# Nanobody variants against a bacterial DUF433 domain-containing protein

Target, the DUF433 domain-containing protein: MQLEDYLEFINPNEIRLKGHRIGIEDIIKYYLDGYTPEQILQELPTLNLEKIYAVITYYLQNRSAMDAYLLRLWKQREQHYQEFITHPSPLRQRLQAVKQQREQEKLKHESSVSP

Starting nanobody: QVQLQESGGGLVQPGGSLRLSCAASGFTIFLSRMYWVRQAPEKGLEWVSTIESFDGRIYYKDSVKGRFTVSRDNAKNTLYLQMNSLKPEDAAQYYCAKRKPGAPAGAKFGEDYYYRGQGTQVTVSS

A model of the two together, with the target as the first chain:
Amino acid sequence: MQLEDYLEFINPNEIRLKGHRIGIEDIIKYYLDGYTPEQILQELPTLNLEKIYAVITYYLQNRSAMDAYLLRLWKQREQHYQEFITHPSPLRQRLQAVKQQREQEKLKHESSVSP
Amino acid sequence: QVQLQESGGGLVQPGGSLRLSCAASGFTIFLSRMYWVRQAPEKGLEWVSTIESFDGRIYYKDSVKGRFTVSRDNAKNTLYLQMNSLKPEDAAQYYCAKRKPGAPAGAKFGEDYYYRGQGTQVTVSS
């Protein structure tokens, strides 16, 4: 069984976990942020450890190509975000503000000081 | 091996500006969630800002929003904090931080679950 059998290569900018609607970058993001496979499963409970380990292993085996893939995704998403905040509709401006406030409150809870 | 090194601190007057740098090695800063935290004397570590990987969303502590700006330079693998309109309350040792592998959910910045450098001192004198 090949690691690629867990993956679905939609186009050069979209690699998904086969059978799911998530991109592999969502798993790799957790891994790069220090999450263990078990912690990733807690965040993405519709997966299993076999699939999570397969994505991480594929990333590590293909580090240079996968880093380039991730950087291309970042650039593309940054361009879309800049277009959105530069020419937002009034409704989208309100939704953007609400989303940012919710994420900030989540991060404040996660990152609160504990001496 | 992950290493972080902060620089760019110094003494400024209220209303002044400083730009802090966080040089990283052992990982790619653009692909990592990164934090700026600070510690004033006799206080714990205080969250200042977070920059997400991939979409580049940046979150700020309310008291610094509009005055501080985070940016990254992929070629130099460096994170920056541009601090404008500095106030005496901003005086602190500043650190960039990255979560260590296996850190538990809800890990606090003051716990040994984050990589940090030695920090860089920001002093605001009136």

All structures and binding outcomes here came from computation, not measurement.

## 1. R33Y, D55A, P101L

Together, R33Y, D55A and P101L appeared detrimental to predicted binding, so the starting nanobody stayed the baseline. Binder Arg33 in CDR1 had made a backbone hydrogen bond to target Asp33, while sitting near the like-charged target Lys29. The other two positions had only grazed the target. The variant could not be placed reliably, leaving the cause unclear.

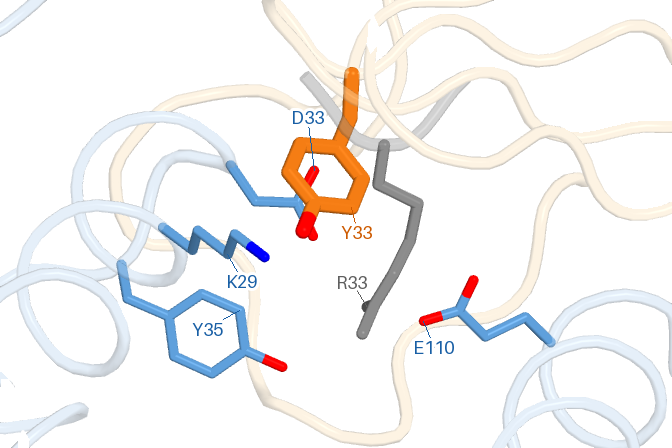
R33Y near target Lys29, Asp33 and Tyr35, with the old side chain gray, the new one orange and target residues blue. In every panel, a dashed line is a polar contact in that particular model; a bond that most other predictions lack is treated as absent in the text.

## 2. S53G, I58T

With S53G and I58T, both in CDR2, the binder was predicted to bind more tightly and became the baseline. Gly53 gave up serine's faint contact with target Lys29, while Thr58 brushed target Tyr81 as well as Gln100. Farther away, binder Lys108 gained packing against target Ser112. These small shifts did not clearly explain the gain.

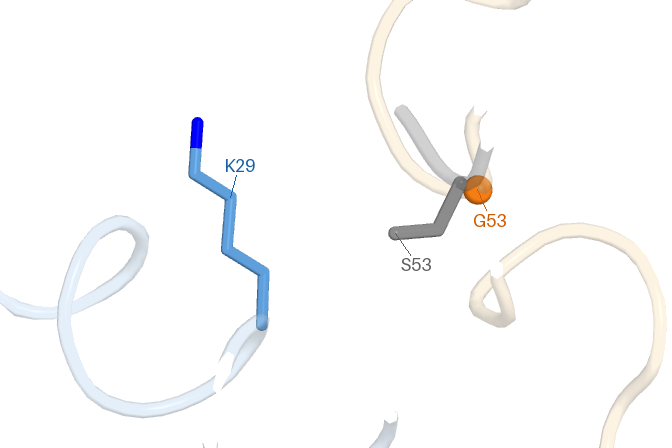
S53G beside target Lys29.

## 3. F54H, D55K, R57V

The F54H/D55K/R57V mutant was expected to bind about as well as the baseline, and was not kept. In CDR2, Phe54 had rested against target Glu25, Leu70, Leu73 and Arg77; histidine instead lay against Trp74 and hydrogen-bonded to Arg77. Lys55 leaned on target Arg77 and Tyr81, and Val57 kept the Tyr81 contact while removing a positive charge near target Lys99. Gains and losses may have cancelled.

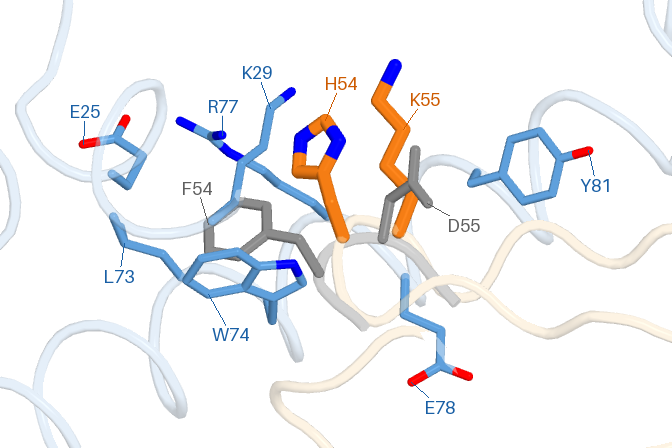
F54H and D55K among target Glu25, Trp74, Arg77 and Tyr81.

## 4. G56D, T58I

G56D and T58I yielded a binder predicted to grip less firmly than the baseline, with no dependable binding geometry. Binder Gly56 had lightly touched target Trp74 and Tyr81, where an aspartate might have been crowded. However, T58I also undid part of the earlier gain's pair of swaps, so either could have mattered.

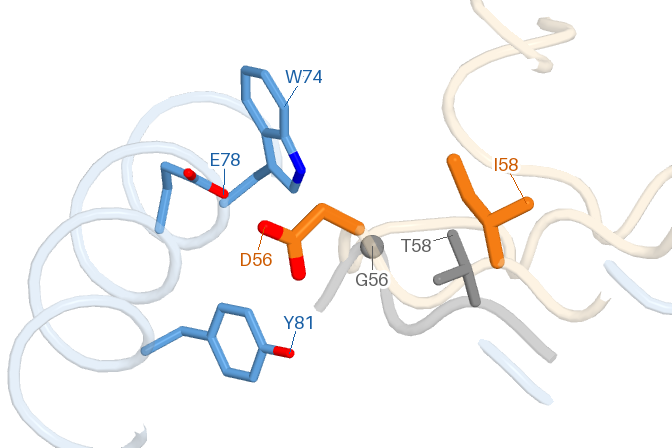
G56D and T58I near target Trp74, Glu78 and Tyr81.

## 5. Y59G, K100T, F109W

Y59G, K100T and F109W appeared harmful to modelled binding, and the variant's placement was uncertain. Tyr59 in CDR2 had packed against target Gln100 and Glu103, which glycine has no side chain to do. In CDR3, Phe109 had lain against target Glu110 and Ser111, and Lys100 had grazed target Gly34. Removing one ring and enlarging another plausibly spoiled the fit.

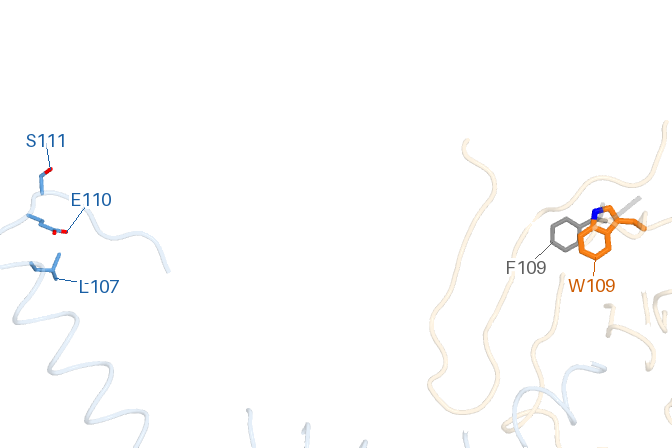
F109W beside target Leu107, Glu110 and Ser111.

## 6. R33L, F109L

With R33L and F109L, the binder was predicted to bind far less tightly, and no convincing complex emerged. Binder Arg33 and Phe109 had made backbone hydrogen bonds to target Asp33 and Glu110, respectively. Such bonds can survive a swap, but the original side chains may have helped position them.

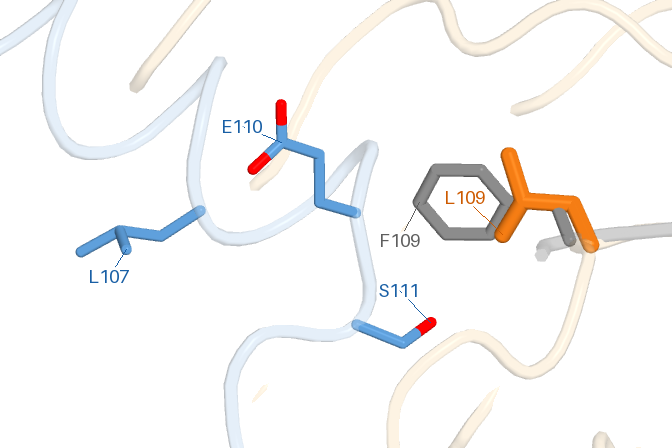
F109L beside target Leu107, Glu110 and Ser111.

## 7. G56I, A107Y

The G56I/A107Y mutant was expected to bind less avidly than the baseline. Ile56 gained packing against target Glu78 and Tyr81, while Tyr107 in CDR3 only skimmed target Glu110, as alanine had. Yet binder Leu45, Phe54 and Phe109 lost backbone hydrogen bonds to the target. Added bulk may have bought local contact by shifting the wider interface.

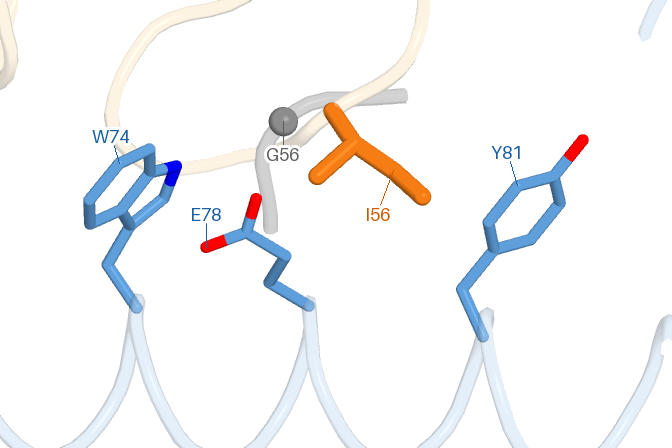
G56I near target Trp74, Glu78 and Tyr81.

## 8. P101A, Y114T

P101A and Y114T in CDR3 gave a weaker predicted grip than the baseline. Ala101 still grazed target Gly34, and Thr114 lost a faint contact with target Glu110. Elsewhere, binder Leu45, Trp47 and Phe109 lost backbone hydrogen bonds to the target's Glu110 to Ser112 stretch, suggesting that the replaced residues had supported the loop's shape.

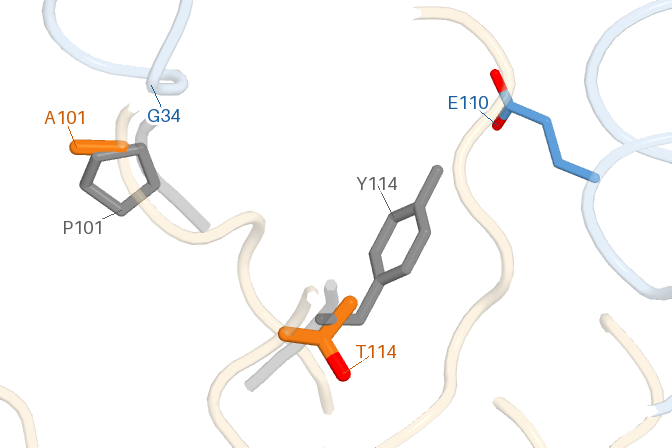
P101A and Y114T with target Gly34 and Glu110.

## 9. E52K, R57L

E52K and R57L in CDR2 appeared detrimental to computed binding. Binder Glu52 had sat near target Asp33 and Glu103, and binder Arg57 near target Lys99 while packing against Tyr81. On paper both swaps relieved repulsion, but the variant found no reliable orientation. Simple charge matching did not explain this result.

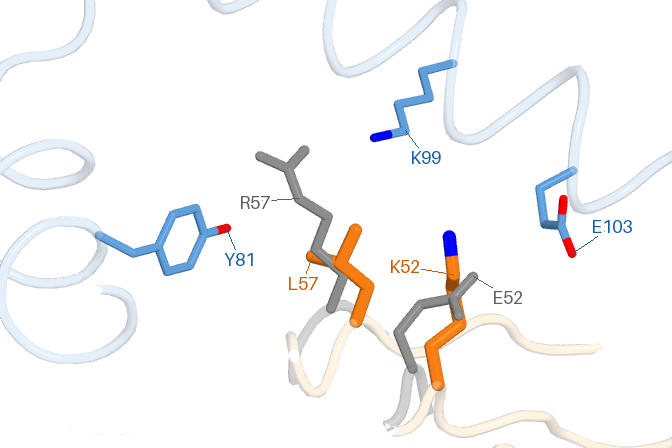
R57L and E52K near target Tyr81, Lys99 and Glu103.

## 10. S32G, R33Y

With S32G and R33Y in CDR1, predicted binding was much weaker, and the complex was poorly defined. Binder Ser32 had brushed target Leu32 and Asp33, next to the backbone hydrogen bond from binder Arg33. Glycine may have loosened the loop, or tyrosine may have fitted badly.

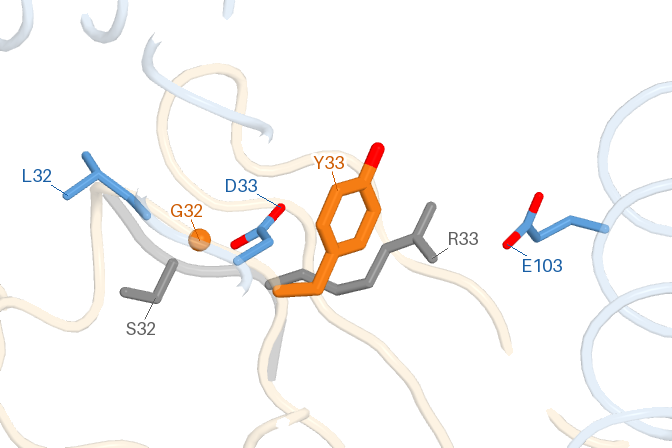
R33Y and S32G laid onto the earlier design's pose, near target Leu32, Asp33 and Glu103.

## 11. A103L, K108Y

The A103L/K108Y mutant was expected to bind far less avidly than the baseline. In CDR3, Ala103 had made a backbone hydrogen bond to target Gln39. Binder Lys108 had bonded to the backbone of target His109 and rested against Glu110 and Ser112. Bulkier replacements may have disturbed both patches, though no trustworthy structure showed how.

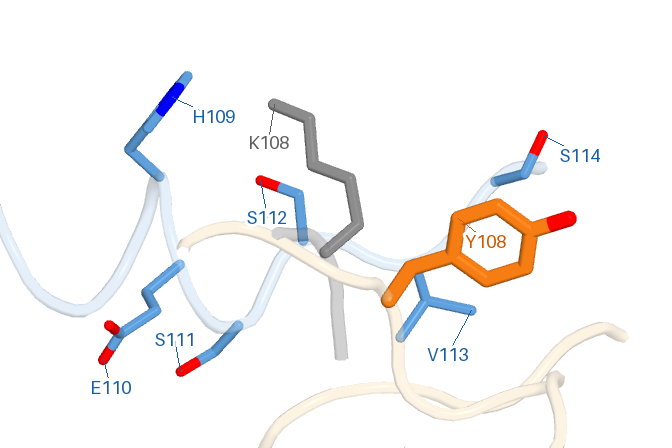
K108Y along target His109 to Ser114.

## 12. G53Y, P104F, F109D

G53Y, P104F and F109D yielded a binder modelled to grip far less firmly, without a settled position on the target. Binder Gly53 had made no lasting contact and Pro104 had only skimmed target Gln39. Aspartate at binder position 109 removed a packing ring and risked repelling target Glu110, but the two new aromatics could also have contributed.

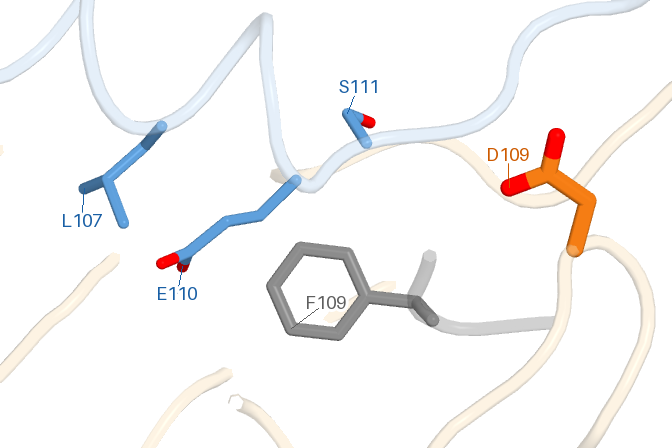
F109D laid onto the earlier design's pose, beside target Leu107, Glu110 and Ser111.

## 13. G53S, G110D

G53S and G110D appeared beneficial to predicted binding and entered the baseline. The restored Ser53 grazed target Trp74, while Asp110 in CDR3 held no steady contact. The benefit may have been indirect: binder Phe54 and Asp55 gained packing against target Trp74 and Arg77, respectively, and binder Arg57 hydrogen-bonded to target Gln96. Some packing against target Glu25, Leu32 and Leu107 was lost.

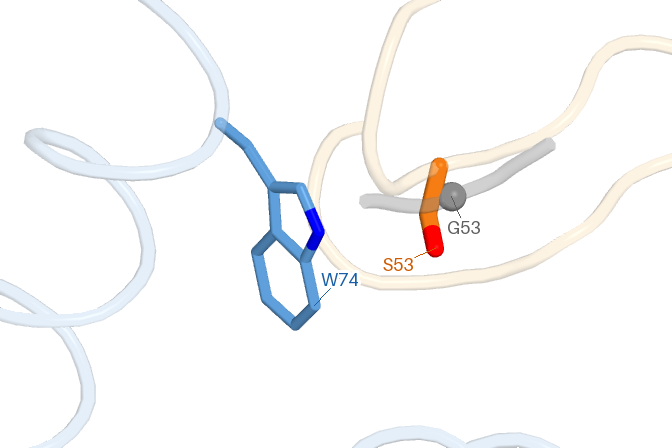
G53S beside target Trp74.

## 14. G106Y, K108T

With G106Y and K108T in CDR3, the binder was predicted to bind less tightly than the new baseline. These positions traded faint contacts with target Glu110 and Ser112 for equally faint ones with Val113. Binder Arg57 lost its hydrogen bond to target Gln96, apparently with little in return.

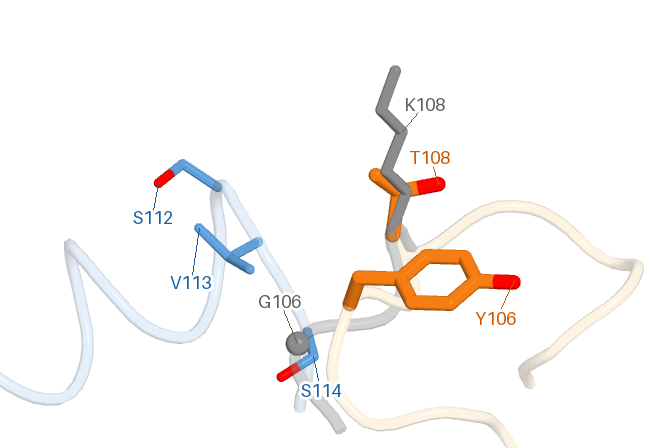
G106Y and K108T near target Ser112 to Ser114, with the old binder laid onto the new pose.

## 15. D55H, G106R

The D55H/G106R mutant was expected to bind much less avidly than the baseline. Binder Asp55 had lain against the oppositely charged target Arg77, whereas histidine merely brushed Trp74. Arg106 gained packing against target Glu110, but binder Arg57 lost target Tyr81 and Gln96, and framework Trp47 lost target Leu107. Those losses probably outweighed the new contacts.

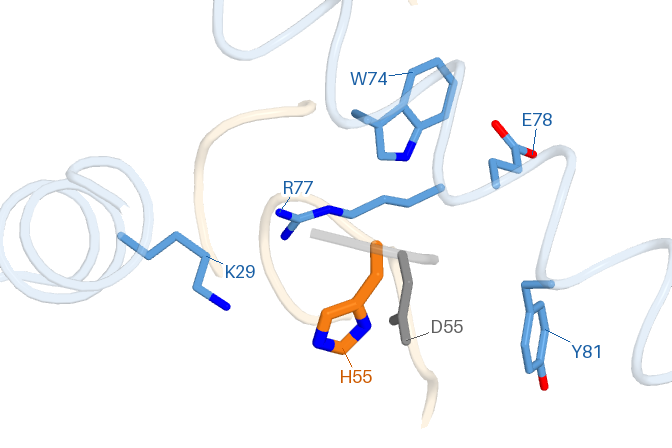
D55H near target Trp74, Arg77 and Tyr81.

## 16. T28N, A105L, E111P

T28N, A105L and E111P produced a firmer predicted grip and were carried forward. In CDR3, Ala105 had made no steady contact, but leucine reached target Tyr35 and Gln39, a sensible setting for a longer nonpolar side chain. Asn28 in CDR1 grazed target Leu71, and Pro111 made no lasting contact. Binder Phe30 also gained packing against target Glu78, and binder Arg99 a hydrogen bond to the target's Gly34 backbone, although the bond to Gln96 was lost. Leu105 offered the most direct explanation but was never tested alone.

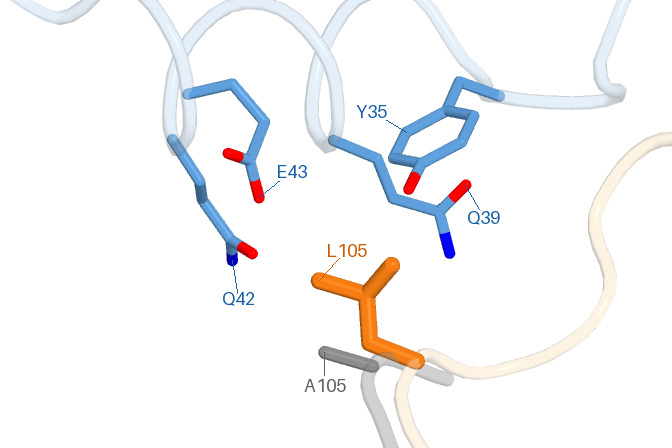
A105L among target Tyr35, Gln39, Gln42 and Glu43.

## 17. L31F, S53G, P104S

L31F, S53G and P104S appeared strongly detrimental to predicted binding. In CDR1, Phe31 kept target Asp67 and Leu70 but exchanged Leu71 for Leu32. Binder Gly53 and Ser104 made only glancing contacts. Despite a new salt bridge from binder Arg33 to target Glu103, binder Phe30, Asp55 and Arg57 lost packing against target Glu78, Arg77 and Tyr81, respectively. The larger ring may have displaced the binder along that helix.

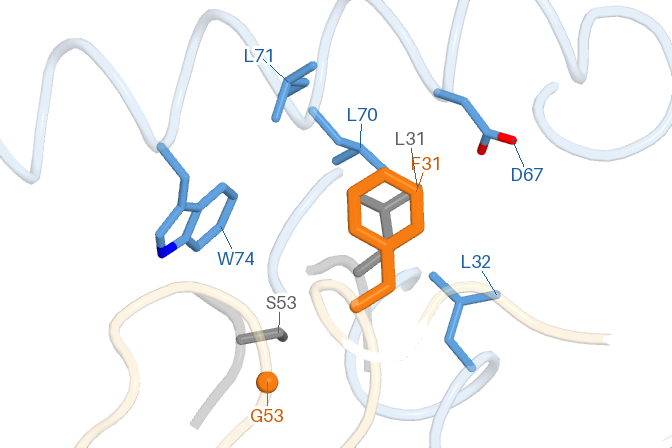
L31F and S53G near target Leu32, Asp67, Leu70, Leu71 and Trp74.

## 18. S53V, P104N, F109K

With S53V, P104N and F109K, the binder was computed to bind far less tightly than the baseline. Val53 skimmed target Lys29 and Trp74, Asn104 skimmed target Gln39, and Lys109 lost phenylalanine's packing against target Ser111. Hydrogen bonds from binder Arg33 to target Asp33 and framework Asp62 to target Gln104 also disappeared. Losing the ring plausibly contributed, as every variant replacing Phe109 fared worse.

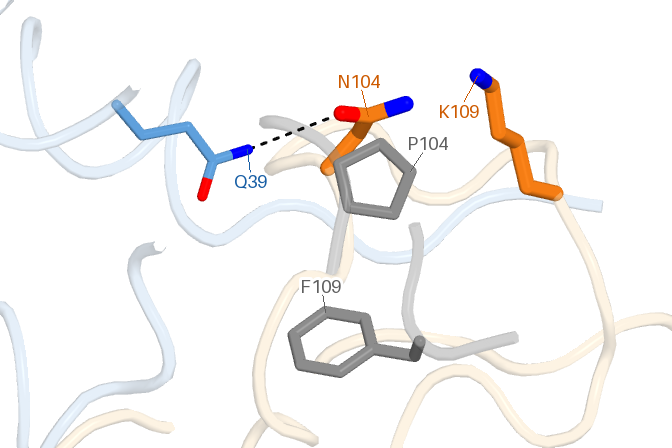
F109K and P104N with target Gln39, the old binder laid onto the new pose.

## The best design and what the predictions favored

Variant 16 was best overall, with far better predicted binding than the start. It carried T28N, I58T, A105L, G110D and E111P, with position 53 back at serine.

Final sequence: QVQLQESGGGLVQPGGSLRLSCAASGFNIFLSRMYWVRQAPEKGLEWVSTIESFDGRTYYKDSVKGRFTVSRDNAKNTLYLQMNSLKPEDAAQYYCAKRKPGAPLGAKFDPDYYYRGQGTQVTVSS

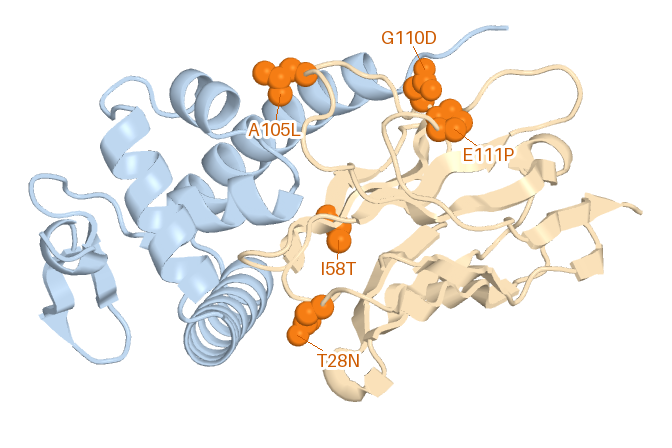
The final complex, with the target pale blue, the binder pale orange and side chains differing from the start as orange spheres.

The predictions favored a binder spanning three target patches. Along the helix from Asp67 to Tyr81, it used hydrophobic Phe30, Leu31 and Phe54, with Asp55 against target Arg77, Arg57 against target Tyr81 and framework Arg72 salt-bridged to target Glu78. From target Leu32 to Gln39, it relied on backbone-mediated hydrogen bonds involving binder Arg33, Lys98, Arg99, Gly102 and Ala103, plus nonpolar packing from Leu105. From target Gln100 to Ser112, it presented aromatic Trp47, Tyr59 and Phe109, its own Lys108 against target Ser112, and acidic Asp62 paired with target Lys108.

Because swaps always came in groups, single-position lessons remained inferences. The predictions favored keeping binder Arg33 and Phe109, glycine at 56 and 106, proline at 101 and 104, and a small residue at 53. They disfavored added bulk or charge changes that cost existing contacts, and favored extra packing that left the wider interface largely intact.